The target was a PEP-CTERM sorting domain-containing protein from Betaproteobacteria, or possibly one domain of it: MTMGFGGAHAAQQTLSSAAFDITYDDALVGLFGTPTLLGSSLYFAPSGSPGFTAQTSAGIDVTNSTFAFTITANPGFTLDTFTLTEEGDYFFFGDTAGVDVSGQLRVKPLSPGSATLTENVADTSFVANAVFDFGTHDWSTGASIATGPMTTGQVTIQNILAAYAAGDFAYSFIEKKNVELSIGVSAVPEPETYALMLAGIGMVGFAARRRLQPGI

The starting design was a 67-residue minibinder: MIYIGFVFLRGKWYKLRADDKGEELFIEIVPVEKEDPNQENYAPTIAEIIADYARKGKPIYYKIYEN

The two are predicted to dock like this:
Amino acid sequence: MTMGFGGAHAAQQTLSSAAFDITYDDALVGLFGTPTLLGSSLYFAPSGSPGFTAQTSAGIDVTNSTFAFTITANPGFTLDTFTLTEEGDYFFFGDTAGVDVSGQLRVKPLSPGSATLTENVADTSFVANAVFDFGTHDWSTGASIATGPMTTGQVTIQNILAAYAAGDFAYSFIEKKNVELSIGVSAVPEPETYALMLAGIGMVGFAARRRLQPGI
Amino acid sequence: MIYIGFVFLRGKWYKLRADDKGEELFIEIVPVEKEDPNQENYAPTIAEIIADYARKGKPIYYKIYEN
């Protein structure tokens, strides 16, 4: 029997910006899919097949997915805020049908003694208000965490979509279509820059005090 | 293809006429006193077609008649 397996199944991936680097495991992206980093924001467009969806004609369907990464500020920057915005659409019909969006944003600064900061996304539930509504409707939600100045941290986005339906003429469907995580950064002078400035000021002052004759 | 179904929702009967044209779906919904016992009820098929249109993002046009 000869069976050869080549290649890695999971790999750490790095996305870089001017202010920070992000590292994540590409085998653990879940239903969020591969992120795109543009400026200081991560973008996900998890539509497709199977997509980030929940749907049922009877009972409940719950879809739970998580994306996690490590973020490290480049020298001269701090990370201050994390703002999650999510949107998609839903559709349902029948007397007993509905959908729900929930989840959490979590940020753990990796400095000693730091606790995980957690913010639930705003829960959004939709239930039938009309006997018949075959329209597709938009939803949006989000969360925001202010960390104060942070140099490195672990970030987790967990999202839960639920769909429920009962009765002989019922269906519900919800899809997440867009996710943006906007990362607020600040520029700060490095300690070595202050030290060089102070050393430069001191050297000039020392040289001025010792200047006893004009150079020729 | 046209499907006729009868549903009981929120204490009332409705007759649904769903015309599945393949790329668009047309549904007429009319209040009735009861389901027609002499007509096969395709409501489950209509529900599946509506769900399929919704999942594929195909247009559904519908009219609910009042009485």

The site on the target was rich in aromatic side chains. Strands supplied Phe91, Phe93, Tyr171 and Phe173, loops added Phe132, Phe134 and Phe169, and polar residues such as Gln55, Ser57, Asp95 and Asp168 lay alongside. The binder met this surface with a helix, four strands and a loop. Every structure and binding effect described here was computed, not measured. Each mutant was built on the best design so far, the parent, and compared with it.

We began with Y62F, in the binder's fourth strand. Tyr62 lay against the target's Asp133 and Phe134 and formed a hydrogen bond to the Phe134 backbone. The mutant ranked lower, so the starting design remained the parent. Phenylalanine kept only the packing against Phe134, which suggested that the missing hydroxyl had been a useful anchor to this target loop.

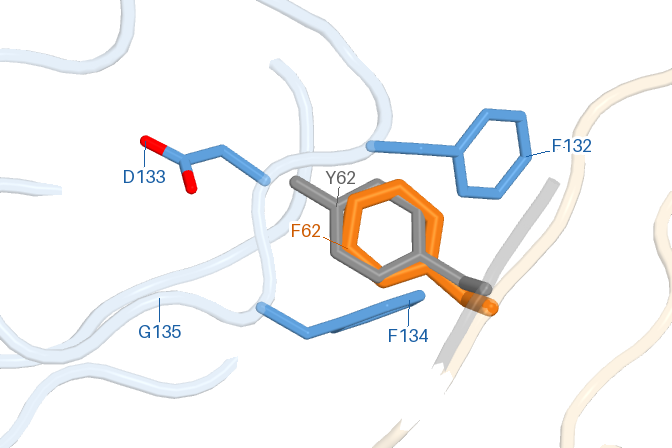
Y62F beside the target's Asp133 and Phe134, with the old side chain in gray, the new one in orange and target residues in blue. Dashes in these pictures mark polar contacts in a single prediction; the discussion ignores those that don't recur across predictions.

A54L changed a helix position where alanine touched only the target's Phe91. The modelled interface improved, and this mutant became the parent. Leucine reached Phe91, Phe93, Phe134 and Gly135, while the binder's Ala51 and Arg55 replaced its Ile50 and Ile60 against Phe91. The larger hydrophobic side chain probably filled space among the rings that a methyl group had left empty.

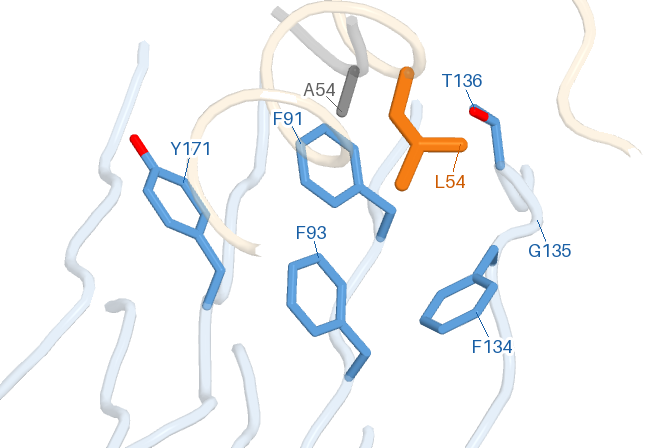
A54L among the target's Phe91, Phe93, Phe134 and Gly135.

Next door, R55F replaced an arginine that hydrogen-bonded to the target's Gln55 and Tyr171 and rested on Phe91 and Phe173. Predicted binding was about the same, and the parent kept its arginine. Phenylalanine made no hydrogen bonds but packed against the same target residues, so aromatic contact may have made up for the lost polar interactions.

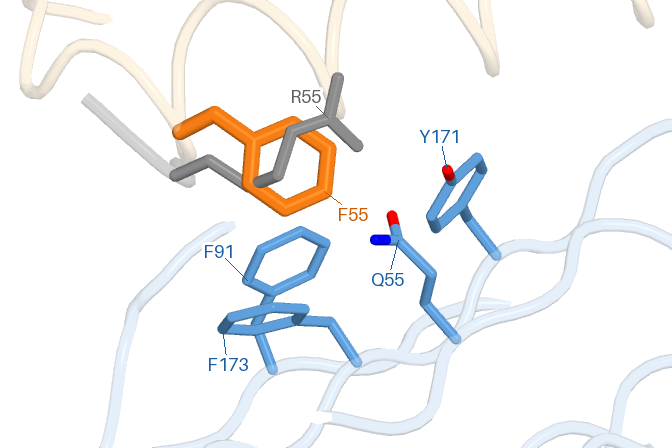
R55F with the target's Gln55, Phe91, Tyr171 and Phe173.

I50L/L54I swapped isomers at two helix positions. Ile50 had touched the target's Phe93, Phe134 and Phe169, and Leu54 its Phe91, Phe93, Phe134 and Gly135. This mutant scored above the parent, and both mutations were carried forward. The new side chains kept their phenylalanine partners. Elsewhere, the binder's Glu48 gained a hydrogen bond to the target's Ser57 and Pro44 met the target's Asp168, while the binder's Ile27 and Ile60 left Phe134. The altered branching may have seated the helix better, though neither mutation could be credited alone.

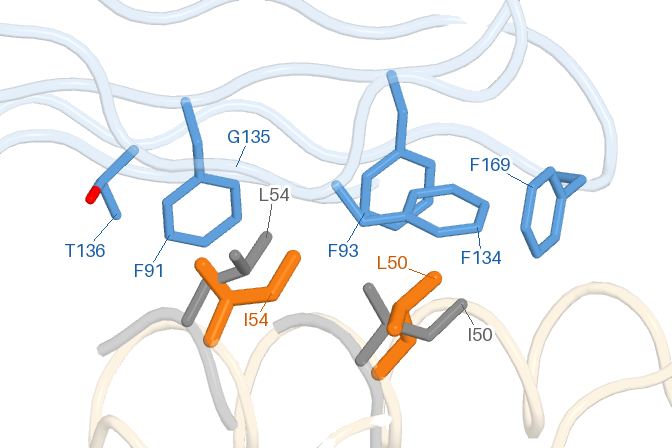
I50L/L54I against the target's Phe91, Phe93, Phe134 and Phe169.

F8Q, in the binder's first strand, replaced a phenylalanine that only grazed the target's Asp95. The mutant was expected to be a stronger binder and took over as parent. Glutamine was just as distant from the target, although the binder's nearby Arg10 now packed against Asp95. Any benefit was probably indirect, since the contacts of residue 8 itself did not explain it.

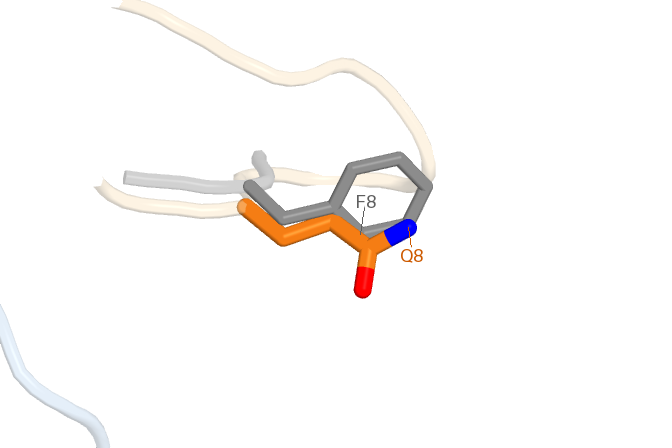
F8Q, with no target residue close enough to be drawn.

L16V shortened a residue in the binder's second strand that touched the target's Phe169. The modelled interface deteriorated, and leucine stayed. Valine made no lasting contact with the target, and the binder's Leu50 also lost Phe169. Leucine's reach apparently helped complete the hydrophobic packing around that ring.

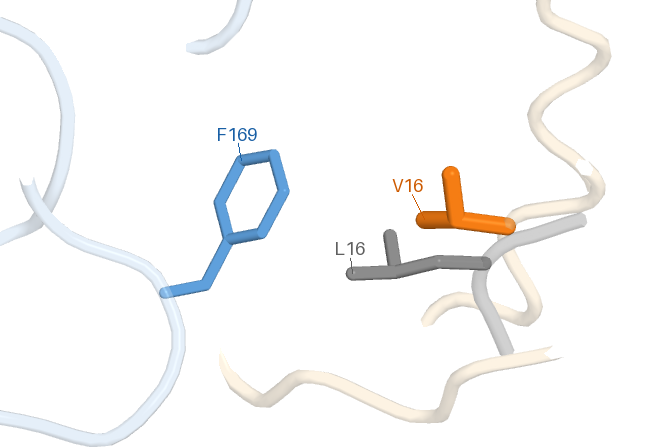
L16V near the target's Phe169.

L16Y/R55Q changed the same leucine beside the target's Phe169, together with the arginine that engaged the target's Gln55, Tyr171, Phe91 and Phe173. It scored below the parent and was dropped. Tyr16, despite its size, found no stable target contact, so shape may have mattered as much as length there. The binder's new glutamine kept arginine's partners except for the hydrogen bond to Tyr171. Either mutation could have been responsible.

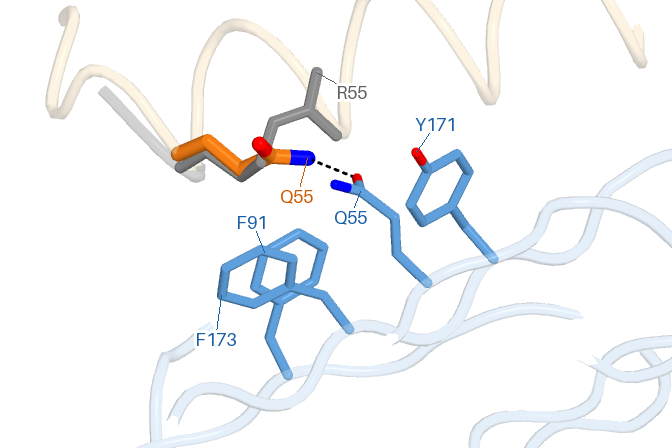
R55Q with the target's Gln55, Phe91, Tyr171 and Phe173.

E48D took one methylene from a helix glutamate that hydrogen-bonded to the target's Ser57 and lay against Tyr171. Predicted binding was weaker, so the parent stood. Aspartate only brushed those residues. Because the charge was unchanged, the likely problem was that the shorter side chain could not carry its carboxylate far enough.

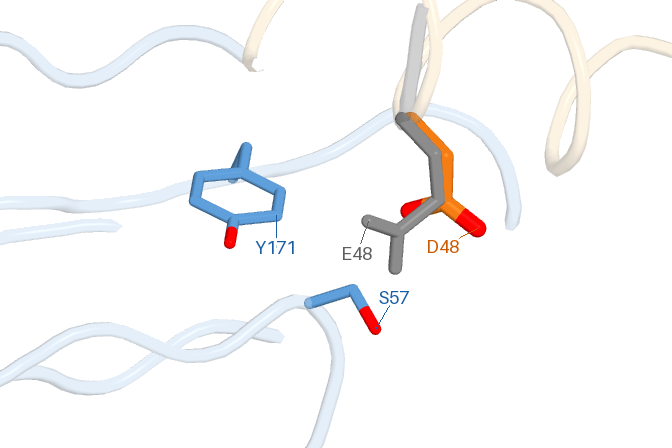
E48D near the target's Ser57 and Tyr171.

I54Y put an aromatic ring where the binder's isoleucine sat among the target's Phe91, Phe93 and Phe134. The mutant ranked far lower and was not kept. Tyrosine hydrogen-bonded to the target's Asp89 and touched Phe91, Thr136 and Phe173, but it left Phe93 and Phe134. Farther along the helix, the binder lost its contacts with the target's Asp168 and its hydrogen bond to Ser57. The ring seemed too large for the isoleucine's space and may have displaced the helix.

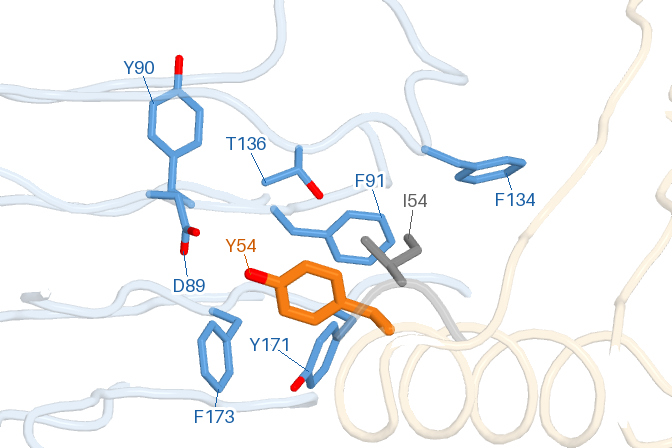
I54Y with the target's Asp89, Phe91, Phe134, Thr136 and Phe173.

Y14V/L50W combined a strand mutation with a helix mutation. Tyr14 had rested on the target's Phe132, and Leu50 on its Phe93, Phe134 and Phe169. The result was expected to be a much weaker binder, and the parent was retained. Val14 hardly reached Val131 or Phe132. Trp50 kept leucine's partners and added Phe91, but the binder's Ala43 and Pro44 came away from the target's Asp168. Lost packing in the strand, crowding under the helix, or both could have accounted for the drop.

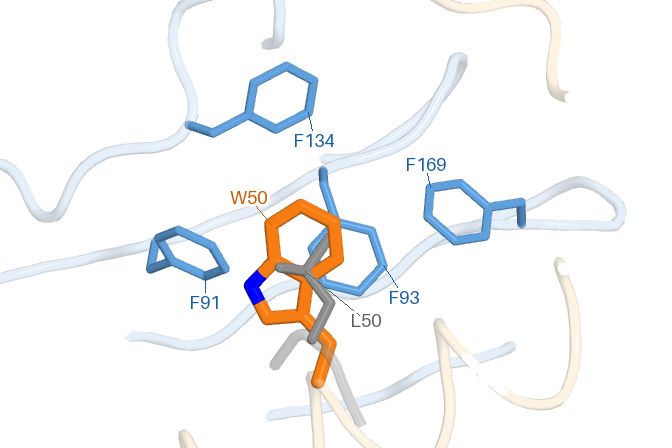
L50W among the target's Phe91, Phe93, Phe134 and Phe169.

A47K introduced a long, charged side chain where the helix's alanine faced the target's Phe93 and Phe169. The modelled interface deteriorated sharply, and alanine stayed. Lysine still touched those rings and reached Ser57, but the helix again lost the target's Asp168. This close approach probably offered little room for lysine and poor compensation for burying its charge.

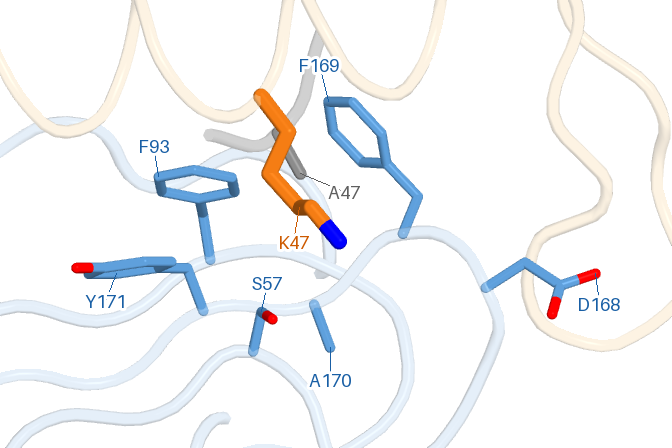
A47K with the target's Ser57, Phe93, Asp168 and Phe169.

Y14V/I64M altered two binder strand residues that both leaned on the target's Phe132. It scored far below the parent and was discarded. Met64 held on to Phe132, whereas Val14 had no persistent target contact, and the binder's Ile29 lost the target's Phe134. Both mutants containing Y14V had fared badly, which cast suspicion on losing the tyrosine, but that mutation was never tested alone.

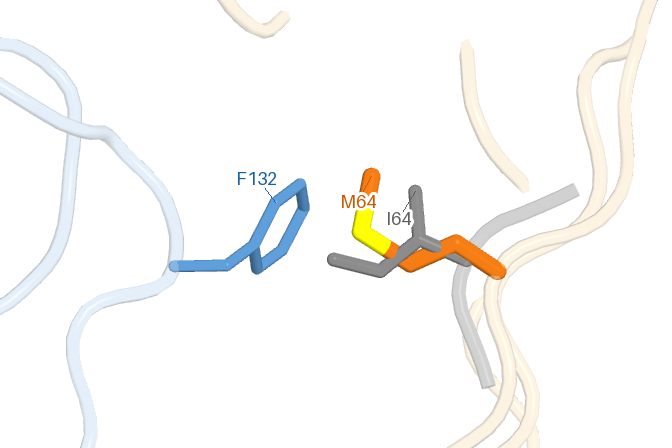
I64M beside the target's Phe132.

I64R changed only the fourth-strand isoleucine that touched the target's Phe132. This mutant ranked lower, leaving the parent in place. Arginine also packed against Phe132, so the contacts said little about the cause. A flexible, charged side chain may simply have suited this hydrophobic spot less well than a compact, branched one.

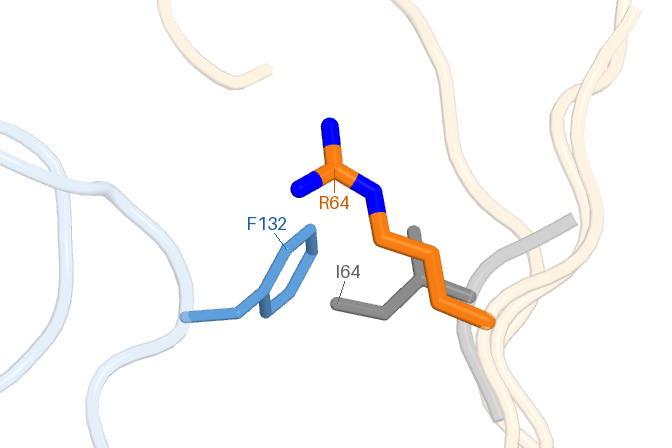
I64R beside the target's Phe132.

I46M/I54A changed two helix isoleucines, the first touching the target's Phe169 and the second its Phe91, Phe93 and Phe134. Predicted binding was much weaker, and neither mutation was kept. Met46 only skimmed Phe169, and Ala54 retained just Phe91. Reopening the space at position 54 was a plausible cause, given the earlier gain from A54L, although methionine may have contributed.

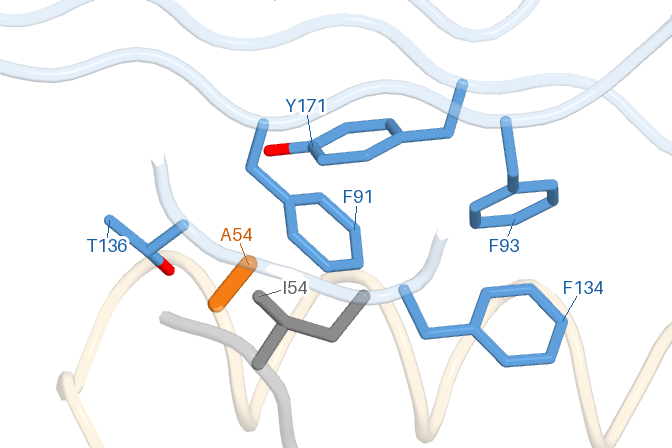
I54A with the target's Phe91, Phe93 and Phe134.

Q8H returned to the binder's first strand, where glutamine scarcely met the target's Asp95. The mutant scored below the parent, so glutamine remained. Histidine was similarly remote, and the binder's Arg10 lost its packing against Asp95. That packing had been absent with phenylalanine too, hinting that residue 8 influenced the neighbouring loop, though the mechanism was unclear.

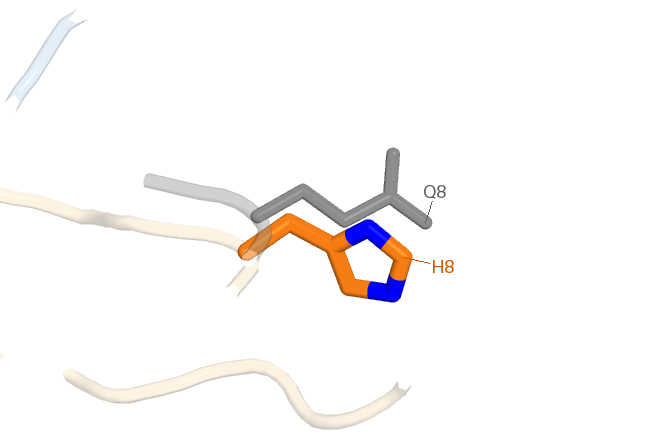
Q8H, with no target residue near enough to be shown.

I54Q placed an amide where the helix's isoleucine contacted the target's Phe91, Phe93 and Phe134. This mutant was expected to be a far weaker binder and was set aside. Glutamine touched Phe91 and hydrogen-bonded to the Phe134 backbone, but it gave up packing against Phe93 and Phe134. The binder's Glu48 also lost the target's Ser57 and Tyr171. As with tyrosine, a new hydrogen bond apparently could not repay the lost hydrophobic fit.

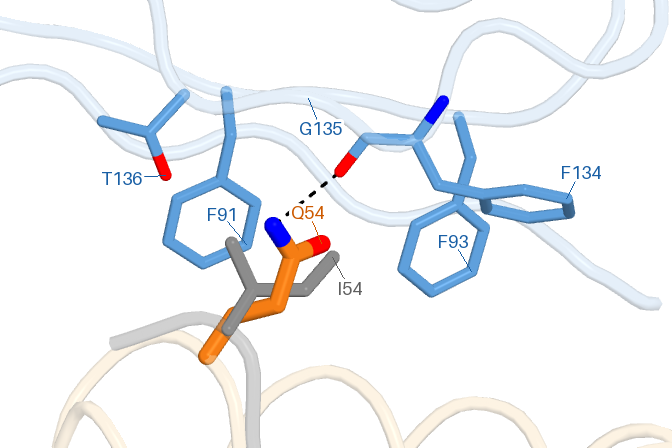
I54Q among the target's Phe91, Phe93, Phe134 and Gly135.

L9D/R55N changed a first-strand leucine that touched the target's Asp95, Val131 and Phe132, along with the helix arginine that met the target's Gln55, Tyr171, Phe91 and Phe173. The modelled interface deteriorated greatly, and the parent was unchanged. Asp9 kept only Val131, Asn55 kept only Phe91, and the binder's Arg10 lost Asp95 and Val131. Aspartate may have been repelled by Asp95, and asparagine was probably too short, but their effects could not be separated.

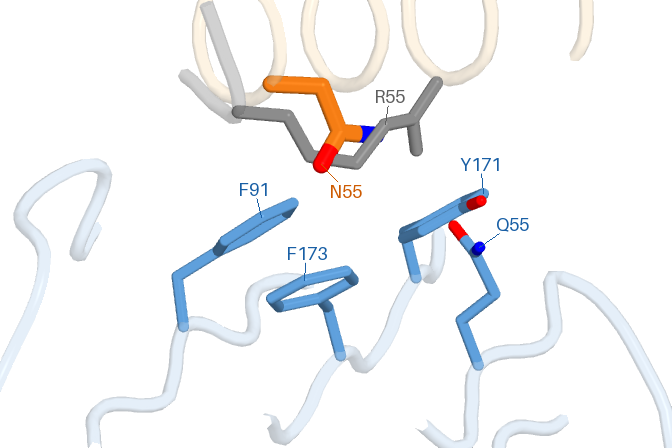
R55N with the target's Gln55, Phe91, Tyr171 and Phe173.

L50F replaced the helix leucine nestled against the target's Phe93, Phe134 and Phe169. It ranked far lower and was not adopted. The model could not place this mutant with confidence, so its contacts could not be interpreted. Taken with the tryptophan mutant, the result tentatively suggested that this position had too little room for an aromatic ring.

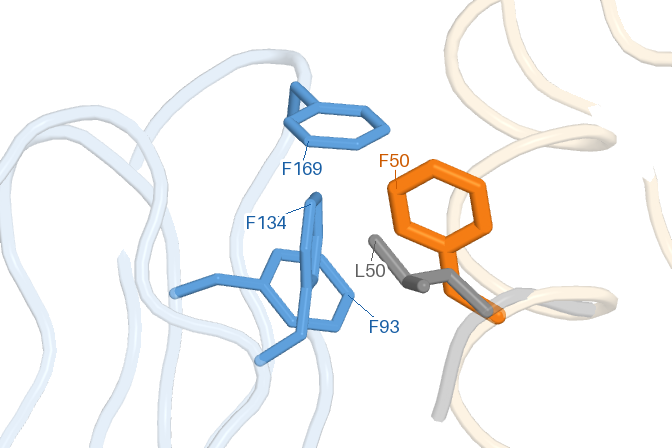
L50F near the target's Phe93, Phe134 and Phe169.

The best design overall carried F8Q/I50L/A54I relative to the start. It ranked far higher than the starting design, and its interface was predicted with confidence.

Its sequence was: MIYIGFVQLRGKWYKLRADDKGEELFIEIVPVEKEDPNQENYAPTIAEILADYIRKGKPIYYKIYEN

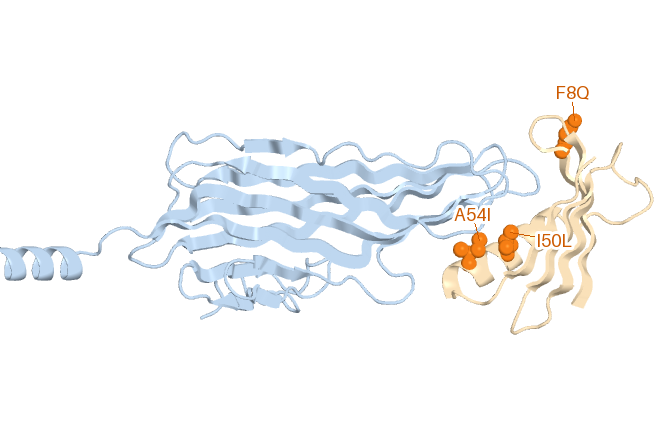
The whole final complex, with the target in pale blue, the binder in pale orange and the side chains that differ from the start as orange spheres.

What, then, did this target want from a binder? The predictions favored a helix that presented aliphatic side chains to the target's phenylalanines: leucine at binder position 50, isoleucine or leucine at 54, and a small alanine at 47. Beside that core, they favored a glutamate at 48, long enough to reach the target's Ser57. At binder position 55, arginine and phenylalanine did about equally well, each spanning the target's Gln55, Phe91, Tyr171 and Phe173.

On the binder's strands, the predictions favored Leu16 against the target's Phe169, Ile64 against Phe132, tyrosine over phenylalanine at 62, and glutamine at the peripheral position 8. The binder's Leu9, Tyr14 and Ile46 also looked worth keeping, though that evidence came only from double mutants. The predictions went against aromatic rings at binder positions 50 and 54, polar or charged side chains at 47, 54 and 64, and shorter ones at 16 and 48. In these models, a close hydrophobic fit to the target's rings counted for more than a hydrogen bond gained at its expense.